# Fitting a helical minibinder to a LuxR family regulator

This site on a LuxR family transcriptional regulator poses a mixed chemical problem. Nonpolar helix residues lie beside loops rich in charged and polar groups, and burying such groups is costly unless they find new partners.

Target sequence: MIRVVLVDDQPLVRTGIRALLERADDVEVVGEAADGREGVALVRRVRPDVVLMDLQMPVLDGIAATRRIVADPAPGSGPPDGARSATGADGAAPGPRVVVLTTFDDDANLFAALRAGASGFLLKDASPDELRGAVRTAAAGDALLSPAVTARVVAQAVDAGRRDDALVAAVADRLTDREREVLAHVGRGLTNDEIGAVLFMSPATARTHVGRVLAKLGVRDRAGLVVVAYETGLVRPGTPPR

Starting binder, 67 residues: SEEAVRRLTRAFEERAGEARARFVRKMEAYARAGGEEAEEEARLDRLDYPIQMLILILNYLKKLRQL

This is the structural model for those sequences.
Amino acid sequence: MIRVVLVDDQPLVRTGIRALLERADDVEVVGEAADGREGVALVRRVRPDVVLMDLQMPVLDGIAATRRIVADPAPGSGPPDGARSATGADGAAPGPRVVVLTTFDDDANLFAALRAGASGFLLKDASPDELRGAVRTAAAGDALLSPAVTARVVAQAVDAGRRDDALVAAVADRLTDREREVLAHVGRGLTNDEIGAVLFMSPATARTHVGRVLAKLGVRDRAGLVVVAYETGLVRPGTPPR
Amino acid sequence: SEEAVRRLTRAFEERAGEARARFVRKMEAYARAGGEEAEEEARLDRLDYPIQMLILILNYLKKLRQL
């Protein structure tokens, strides 16, 4: 059972999204919040698997809320129920995955949301199947970065002359040539299937390389690798969407 | 501004048209497949589509108020 928290300032939007999600047998909406401050407090209390986070809210916006949720040092991000007691809690899951809800014309601050630790983006007008699939993908620890959204995020990125020299060095020193190729394609928004096709490897092998890159760079998830690829210069803004 | 409103409205109309077109294609596919499973999927999608439309409209109206 994937436990979801919805954070959006529009009550009817939350009701609609809940109705669409709960048609899936493996998804449960365990809480709702109307603003970022309430959302942060709720996530800390409930410890969901996935947070669907609207960006434009009063009180505390979705980028600030995302940053607070991801930065929370609390151990054990699993649900607060008897299952943890029964298992002994030594298999604690990663922290909640934040998926940002956006509209196609809301290009502002998408890169900032990734830098805050968002695991991906989902259009609010996505099809019901896409909405349910996105929750499953995020819960599995995969990024929700379509090529079209990734291209828009990259186009918004401002390389204001800042480059993380330590991160550039880590990419150069710790990654193999093959791993750098994989990282570059992750930055372009390619899936493991697409990376496999381009680099002539199986999707399973591409997944293994992504996992090694995450471990070697100390990056939490695939969305964080997009940030790394862009900030190290492996990927440049303006790459056309597929 | 007038141009910002026009741009937002055009974008909304494009997204709504795409959602409708996708829904229609799904209904046609279910009709071609036939059978109990396809009928249940069609029933569920007919419930889901108005909800998707409502979310789209509500987000459009929210953005209009911000202009």
């Amino acid at each position: 059972m994937i436990r979801v928290v919805l954070v959006d300032d529009q009550p009817l939007v939350r009701t609609g999204i809940r109705a669409l999600l709960e048609r899936a047998d493996d998804v449960e909406v365990v809480g709702e919040a109307a603003d970022g401050r309430e959302g942060v407090a709720l996530v800390r209390r409930v410890r969901p698997d996935v947070v669907l986070m609207d960006l434009q809210m009063p009180v505390l916006d979705g980028i600030a809320a995302t940053r607070r949720i991801v930065a929370d040092p609390a151990p054990g991000s699993g649900p607060p129920d008897g299952a943890r007691s029964a298992t002994g809690a030594d298999g604690a899951a990663p922290g909640p995955r934040v998926v940002v809800l956006t509209t196609f014309d809301d290009d502002a601050n998408l890169f900032a949301a990734l830098r805050a630790g968002a695991s991906g983006f989902l259009l609010k007008d996505a099809s019901p199947d896409e909405l349910r699939g996105a929750v499953r993908t995020a819960a599995a620890g995969d990024a929700l970065l379509s090529p079209a959204v990734t291209a828009r995020v990259v186009a918004q990125a401002v390389d204001a002359g800042r480059r993380d020299d330590a991160l550039v060095a880590a990419v150069a020193d710790r990654l193999t040539d093959r791993e750098r190729e994989v990282l570059a394609h992750v930055g372009r928004g390619l899936t493991n299937d697409e990376i496999g096709a381009v680099l002539f490897m199986s999707p399973a092998t591409a997944r293994t390389h992504v996992g090694r890159v995450l471990a070697k760079l100390g990056v939490r998830d695939r969305a964080g690798l997009v940030v790394v690829a862009y900030e190290t210069g492996l990927v440049r803004p303006g790459t056309p969407p597929r | 501004s007038e141009e910002a409103v026009r741009r937002l409205t055009r974008a909304f109309e494009e997204r709504a048209g795409e959602a409708r077109a996708r829904f229609v294609r799904k209904m046609e596919a279910y009709a071609r497949a036939g059978g109990e499973e396809a009928e249940e999927e069609a029933r569920l999608d007919r419930l889901d589509y108005p909800i998707q439309m409502l979310i789209l409209i509500l987000n459009y109206l929210k953005k209009l108020r911000q202009l």

All structures and effects of edits are inferred from computed models, not measured. Each design is made from the best design so far, and its edits are kept only if the prediction improves.

## Around the target's Phe104 and Asp125

Binding-wise, the design with phenylalanine in place of Tyr60 is predicted to be greatly impaired. Neither ring, on the binder's second helix, steadily touches the target, so the contacts do not explain the cost of losing the hydroxyl.

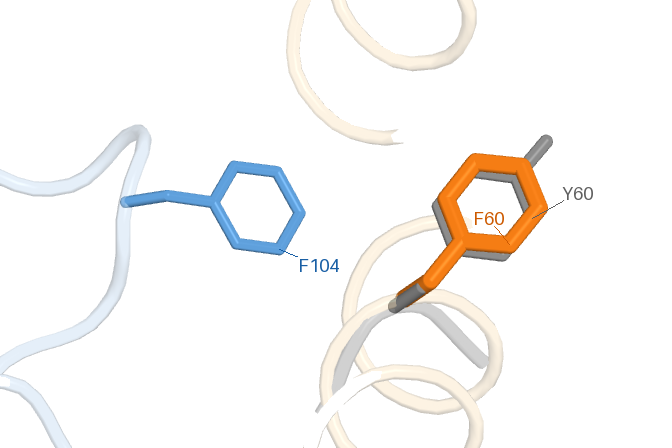
Phenylalanine in place of Tyr60 near target Phe104, with the old side chain gray, the new one orange and the target blue. Dashes in these pictures mark polar contacts in a single prediction; the text follows the consensus of the predictions, so the two can differ.

If you put lysine in place of Arg15, on the first helix, predicted binding goes down. Lysine keeps the salt bridge to target Asp125 but loses arginine's packing on target Phe104, and binder Gln52 loses its hydrogen bond to that aspartate's backbone. Arginine's broad, flat end may serve both loops better than a compact amine.

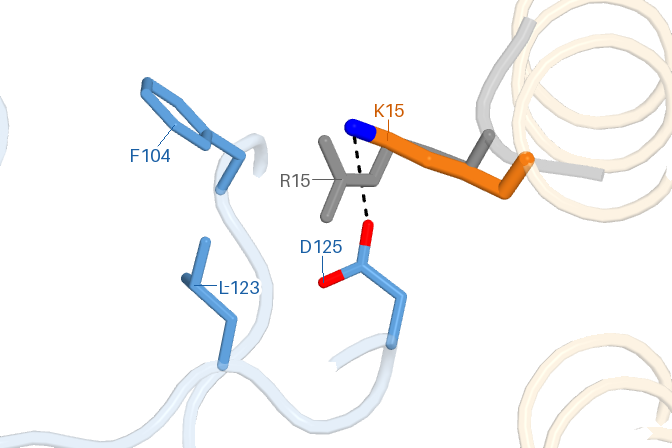
Lysine in place of Arg15, with target Phe104, Leu123 and Asp125.

Judged against the best design so far, lysine in place of Ala11 with histidine in place of Ala19 confers improved predicted binding. On the first helix, Lys11 keeps alanine's contact with target Phe104 and also reaches Asp105. His19 hydrogen-bonds to the side chain and backbone of target Asp125, where alanine had no steady contact. Either longer side chain could account for the gain, and both are kept.

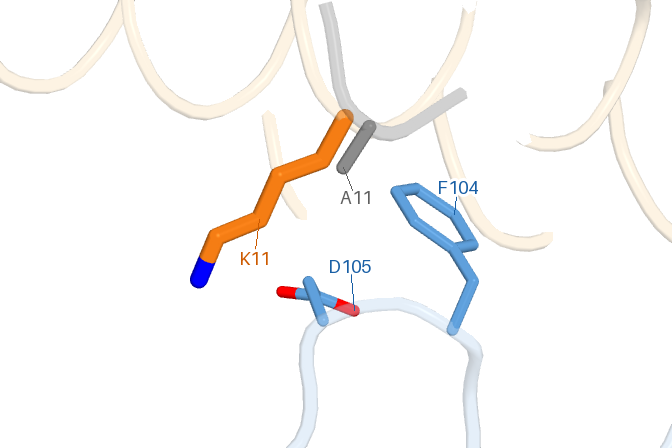
Lysine in place of Ala11, with target Phe104 and Asp105.

## The target's helical face and flanking loops

The design with leucine in place of Asp48 and valine in place of Asn59 is predicted to bind far more weakly. On the second helix, Asp48 had paired with target Arg23, and Asn59 had rested on target Thr103. Leucine cannot form that salt bridge, a plausible cause, but the binder's placement is too uncertain to read new contacts.

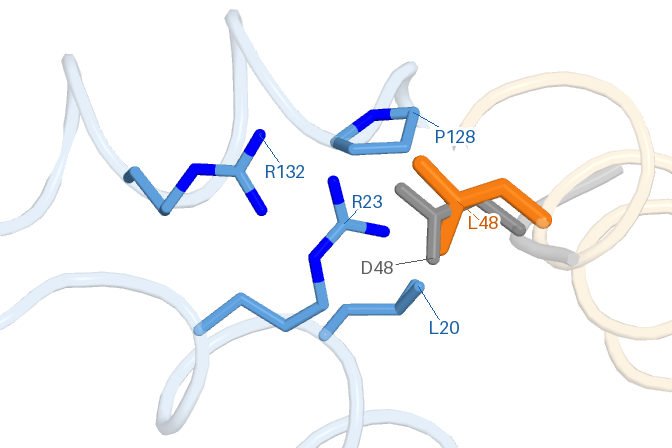
Leucine in place of Asp48, overlaid on the earlier pose, with target Leu20, Arg23, Pro128 and Arg132.

If you put arginine in place of Lys11 and glutamate in place of Lys26, predicted binding drops sharply, and no reliable pose emerges. Arginine keeps the charge beside target Phe104 and Asp105, whereas glutamate reverses the one that paired with target Asp129. Repulsion there is a reasonable suspect.

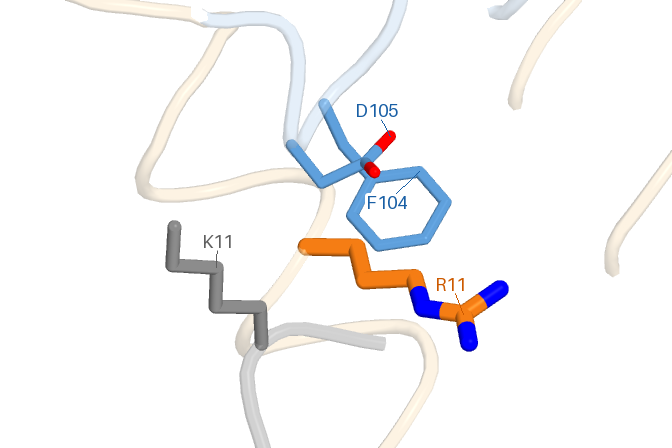
Arginine in place of Lys11, overlaid on the earlier pose, with target Phe104 and Asp105.

Against the best design so far, phenylalanine in place of Leu44 with methionine in place of Leu58 confers much weaker predicted binding. Leu44 had touched target Arg23, and Leu58 had covered target Leu12 and Val13. Both replacements are nonpolar, suggesting that shape matters, though the new arrangement is unresolved.

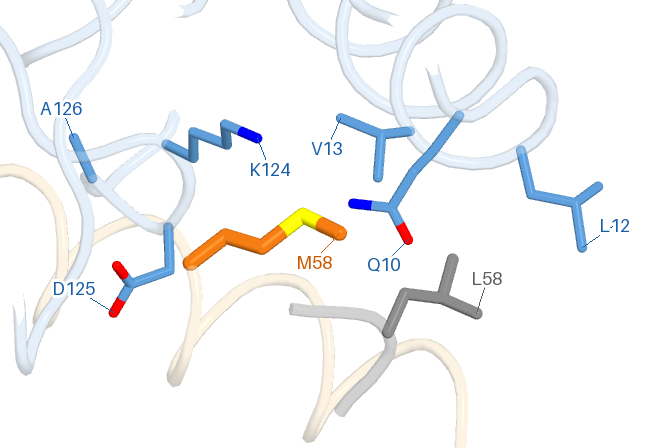
Methionine in place of Leu58, overlaid on the earlier pose, with target Gln10, Leu12 and Val13.

Binding-wise, the design with tyrosine in place of Ile57 and leucine in place of Asn59 is modelled as severely impaired, with no dependable placement. Ile57 had no steady target contact, so tyrosine might disturb the binder's own packing. Alternatively, leucine may fit poorly against target Thr103.

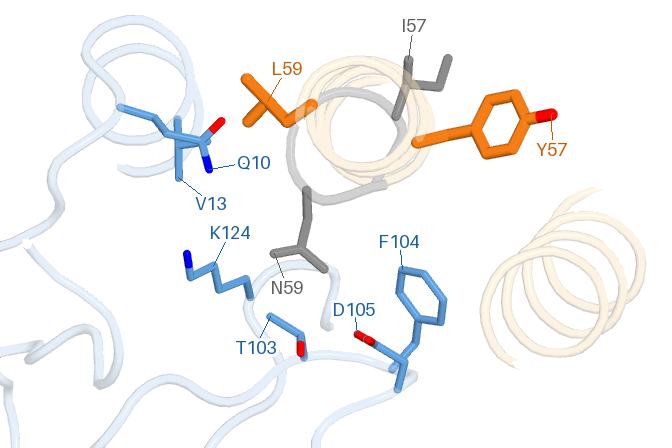
Tyrosine in place of Ile57 and leucine in place of Asn59, overlaid on the earlier pose, with target Gln10, Thr103 and Phe104.

If you put asparagine in place of Arg15 and valine in place of Ile51, expected binding falls steeply. The first edit removes the charge facing target Asp125, and the second trims the side chain lying on target Gly16 and Leu20. Both may fall short of their partners, but the pose is too doubtful to tell.

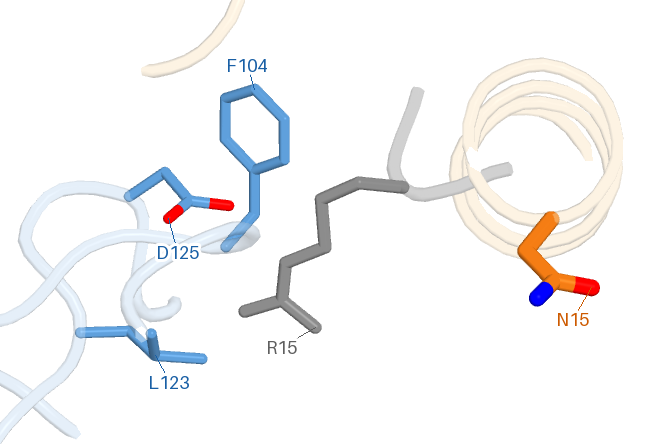
Asparagine in place of Arg15, overlaid on the earlier pose, with target Phe104, Leu123 and Asp125.

Compared with the best design so far, proline in place of Leu8 with phenylalanine in place of Leu58 greatly diminishes predicted binding and leaves the pose uncertain. Proline may distort the first helix where Leu8 met target Phe104 and Asp105, while the aromatic ring may crowd target Leu12 and Val13.

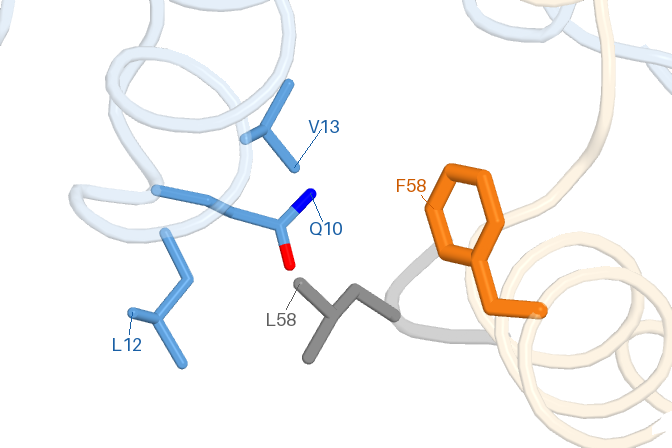
Phenylalanine in place of Leu58, overlaid on the earlier pose, with target Gln10, Leu12 and Val13.

The design with serine in place of Arg15 and leucine in place of Ile51 is strongly impaired in predicted binding. Serine hydrogen-bonds to target Asp125 but gives up the salt bridge and the packing on target Phe104, which binder Phe12 also loses. Leucine keeps target Leu20 but trades Gly16 for Ala19. Either change could loosen the fit.

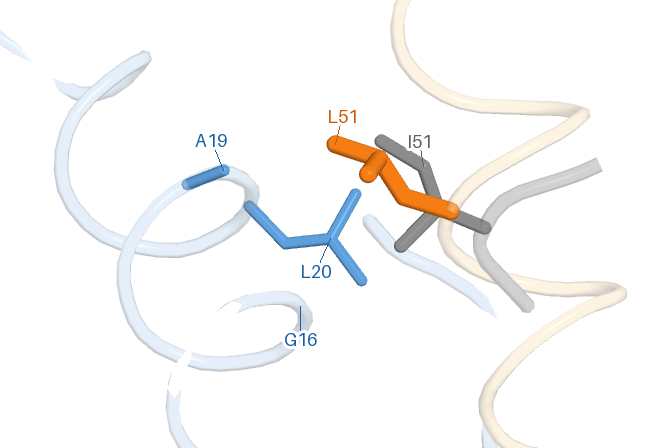
Leucine in place of Ile51, with target Gly16, Ala19 and Leu20.

## Target Thr103 and the neighboring loops

If you put phenylalanine in place of Leu58 and glutamine in place of Asn59, computed binding goes far down. These adjacent positions had met target Leu12, Val13 and Thr103. Enlarging both may overfill the space, although there is no trustworthy pose to confirm it.

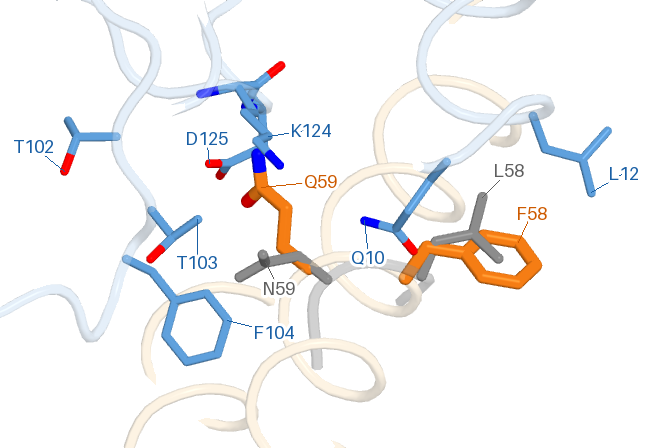
Phenylalanine in place of Leu58 and glutamine in place of Asn59, overlaid on the earlier pose, with target Leu12, Thr103 and Lys124.

Judged against the best design so far, threonine in place of Asn59 with phenylalanine in place of Tyr60 confers better predicted binding, and both are kept. Compact, branched threonine retains target Thr103 and adds Phe104, while binder Leu58 and Lys63 gain hydrogen bonds to target Gln10 and Thr103, respectively. Either ring at position 60 now touches target Phe104. Phe60 alone fared badly in the starting binder, so its effect seems to depend on its surroundings.

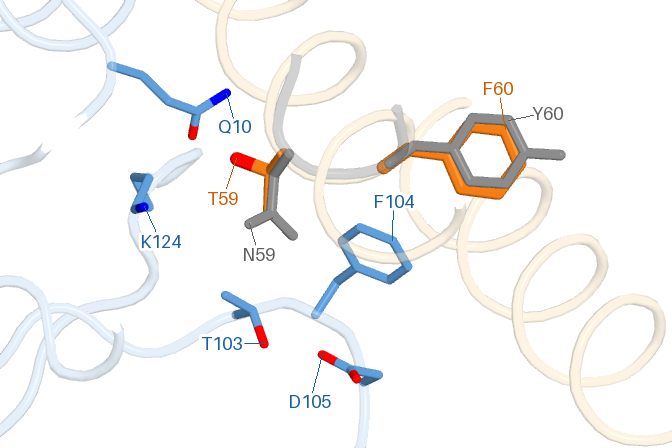
Threonine in place of Asn59 and phenylalanine in place of Tyr60, with target Gln10, Thr103 and Phe104.

Binding-wise, the design with phenylalanine in place of His19 and arginine in place of Leu44 is predicted to be much worse. Phe19 still touches target Asp125 but cannot make histidine's hydrogen bonds. Arg44 stays against target Arg23 while bringing positive charge near target Arg132. Lost polar pairing and repulsion could both contribute.

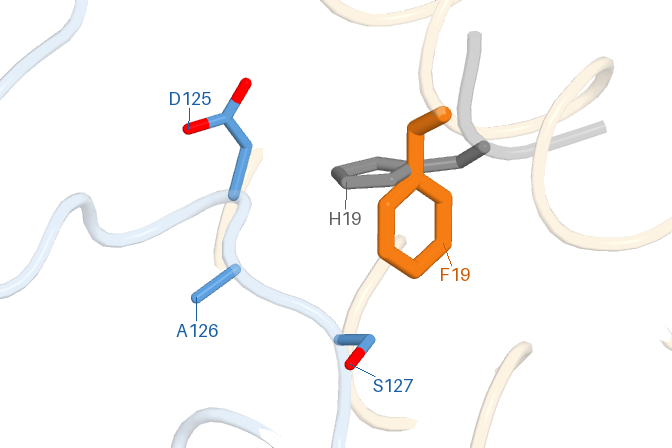
Phenylalanine in place of His19, with target Asp125, Ala126 and Ser127.

## Around the target's Arg23 and Arg132

If you put arginine in place of Leu47, on the second helix, predicted binding goes up, and the edit is kept. Leucine had no steady contact at this stage, and arginine only grazes target Ala19 and Arg23. The benefit may be indirect: binder Glu41 and Asp45 gain salt bridges to target Arg23, and binder Arg22 reaches target Ser127.

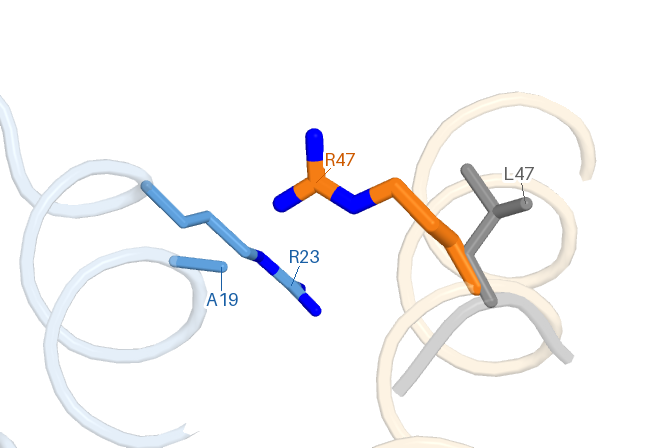
Arginine in place of Leu47, with target Ala19 and Arg23.

Against the best design so far, glutamine in place of Asp48 with methionine in place of Leu56 confers far weaker predicted binding, without a settled pose. Neutral glutamine cannot replace the salt bridges to target Arg23 and Arg132, and flexible methionine may fit less snugly than leucine against target Phe104 and Asp125.

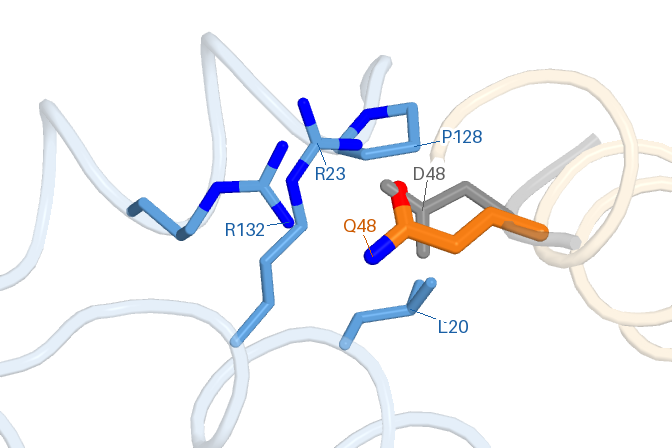
Glutamine in place of Asp48, overlaid on the earlier pose, with target Leu20, Arg23, Pro128 and Arg132.

The design with histidine in place of Asp48 and asparagine in place of Thr59 is heavily impaired in modelled binding and cannot be placed reliably. It removes both the acid facing the target's arginines and the threonine touching target Thr103 and Phe104. Earlier designs tolerate Asn59, so the lost charge is the likelier cause, though no design isolates it.

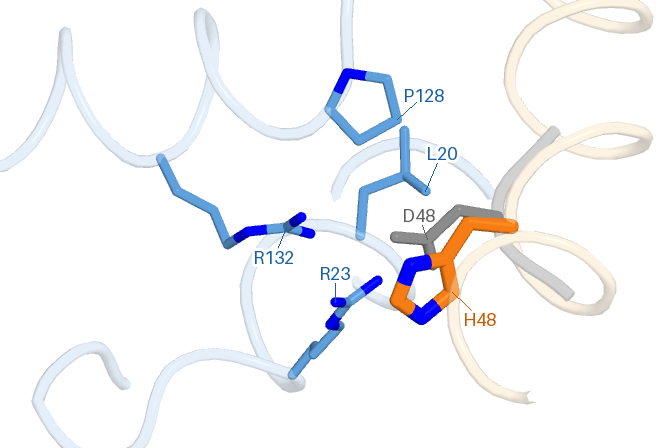
Histidine in place of Asp48, overlaid on the earlier pose, with target Leu20, Arg23, Pro128 and Arg132.

## The whole interface

The best design overall carries Lys11, His19, Arg47, Thr59 and Phe60. It is predicted to bind far better than the start, with a confidently modelled interface.

Final sequence: SEEAVRRLTRKFEERAGEHRARFVRKMEAYARAGGEEAEEEARLDRRDYPIQMLILILTFLKKLRQL

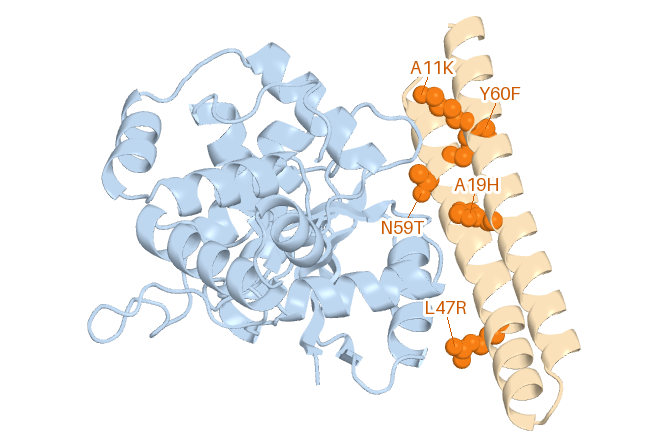
The final complex, with the target pale blue, the binder pale orange and the changed side chains as orange spheres.

On the binder's first helix, the predictions favor Arg15 spanning target Phe104 and Asp125, a hydrogen-bonding residue at 19, and a positive charge at 26 facing target Asp129. Binder Leu8, Lys11 and Phe12 surround target Phe104.

On the second helix, they favor acids at 41, 45 and 48 facing the target's arginines, and branched nonpolar side chains at 51, 55 and 58 along the target's helix. Compact threonine suits 59 when paired with Phe60, while binder Lys62 and Lys63, never varied, meet target acids.

The predictions argue against shortening Arg15. With less certainty, because the edits come in pairs, they also disfavor neutralizing Asp48, reversing the charge at 26, removing the hydrogen bonds at 19, putting proline in the first helix, and adding bulk at 58 or 59.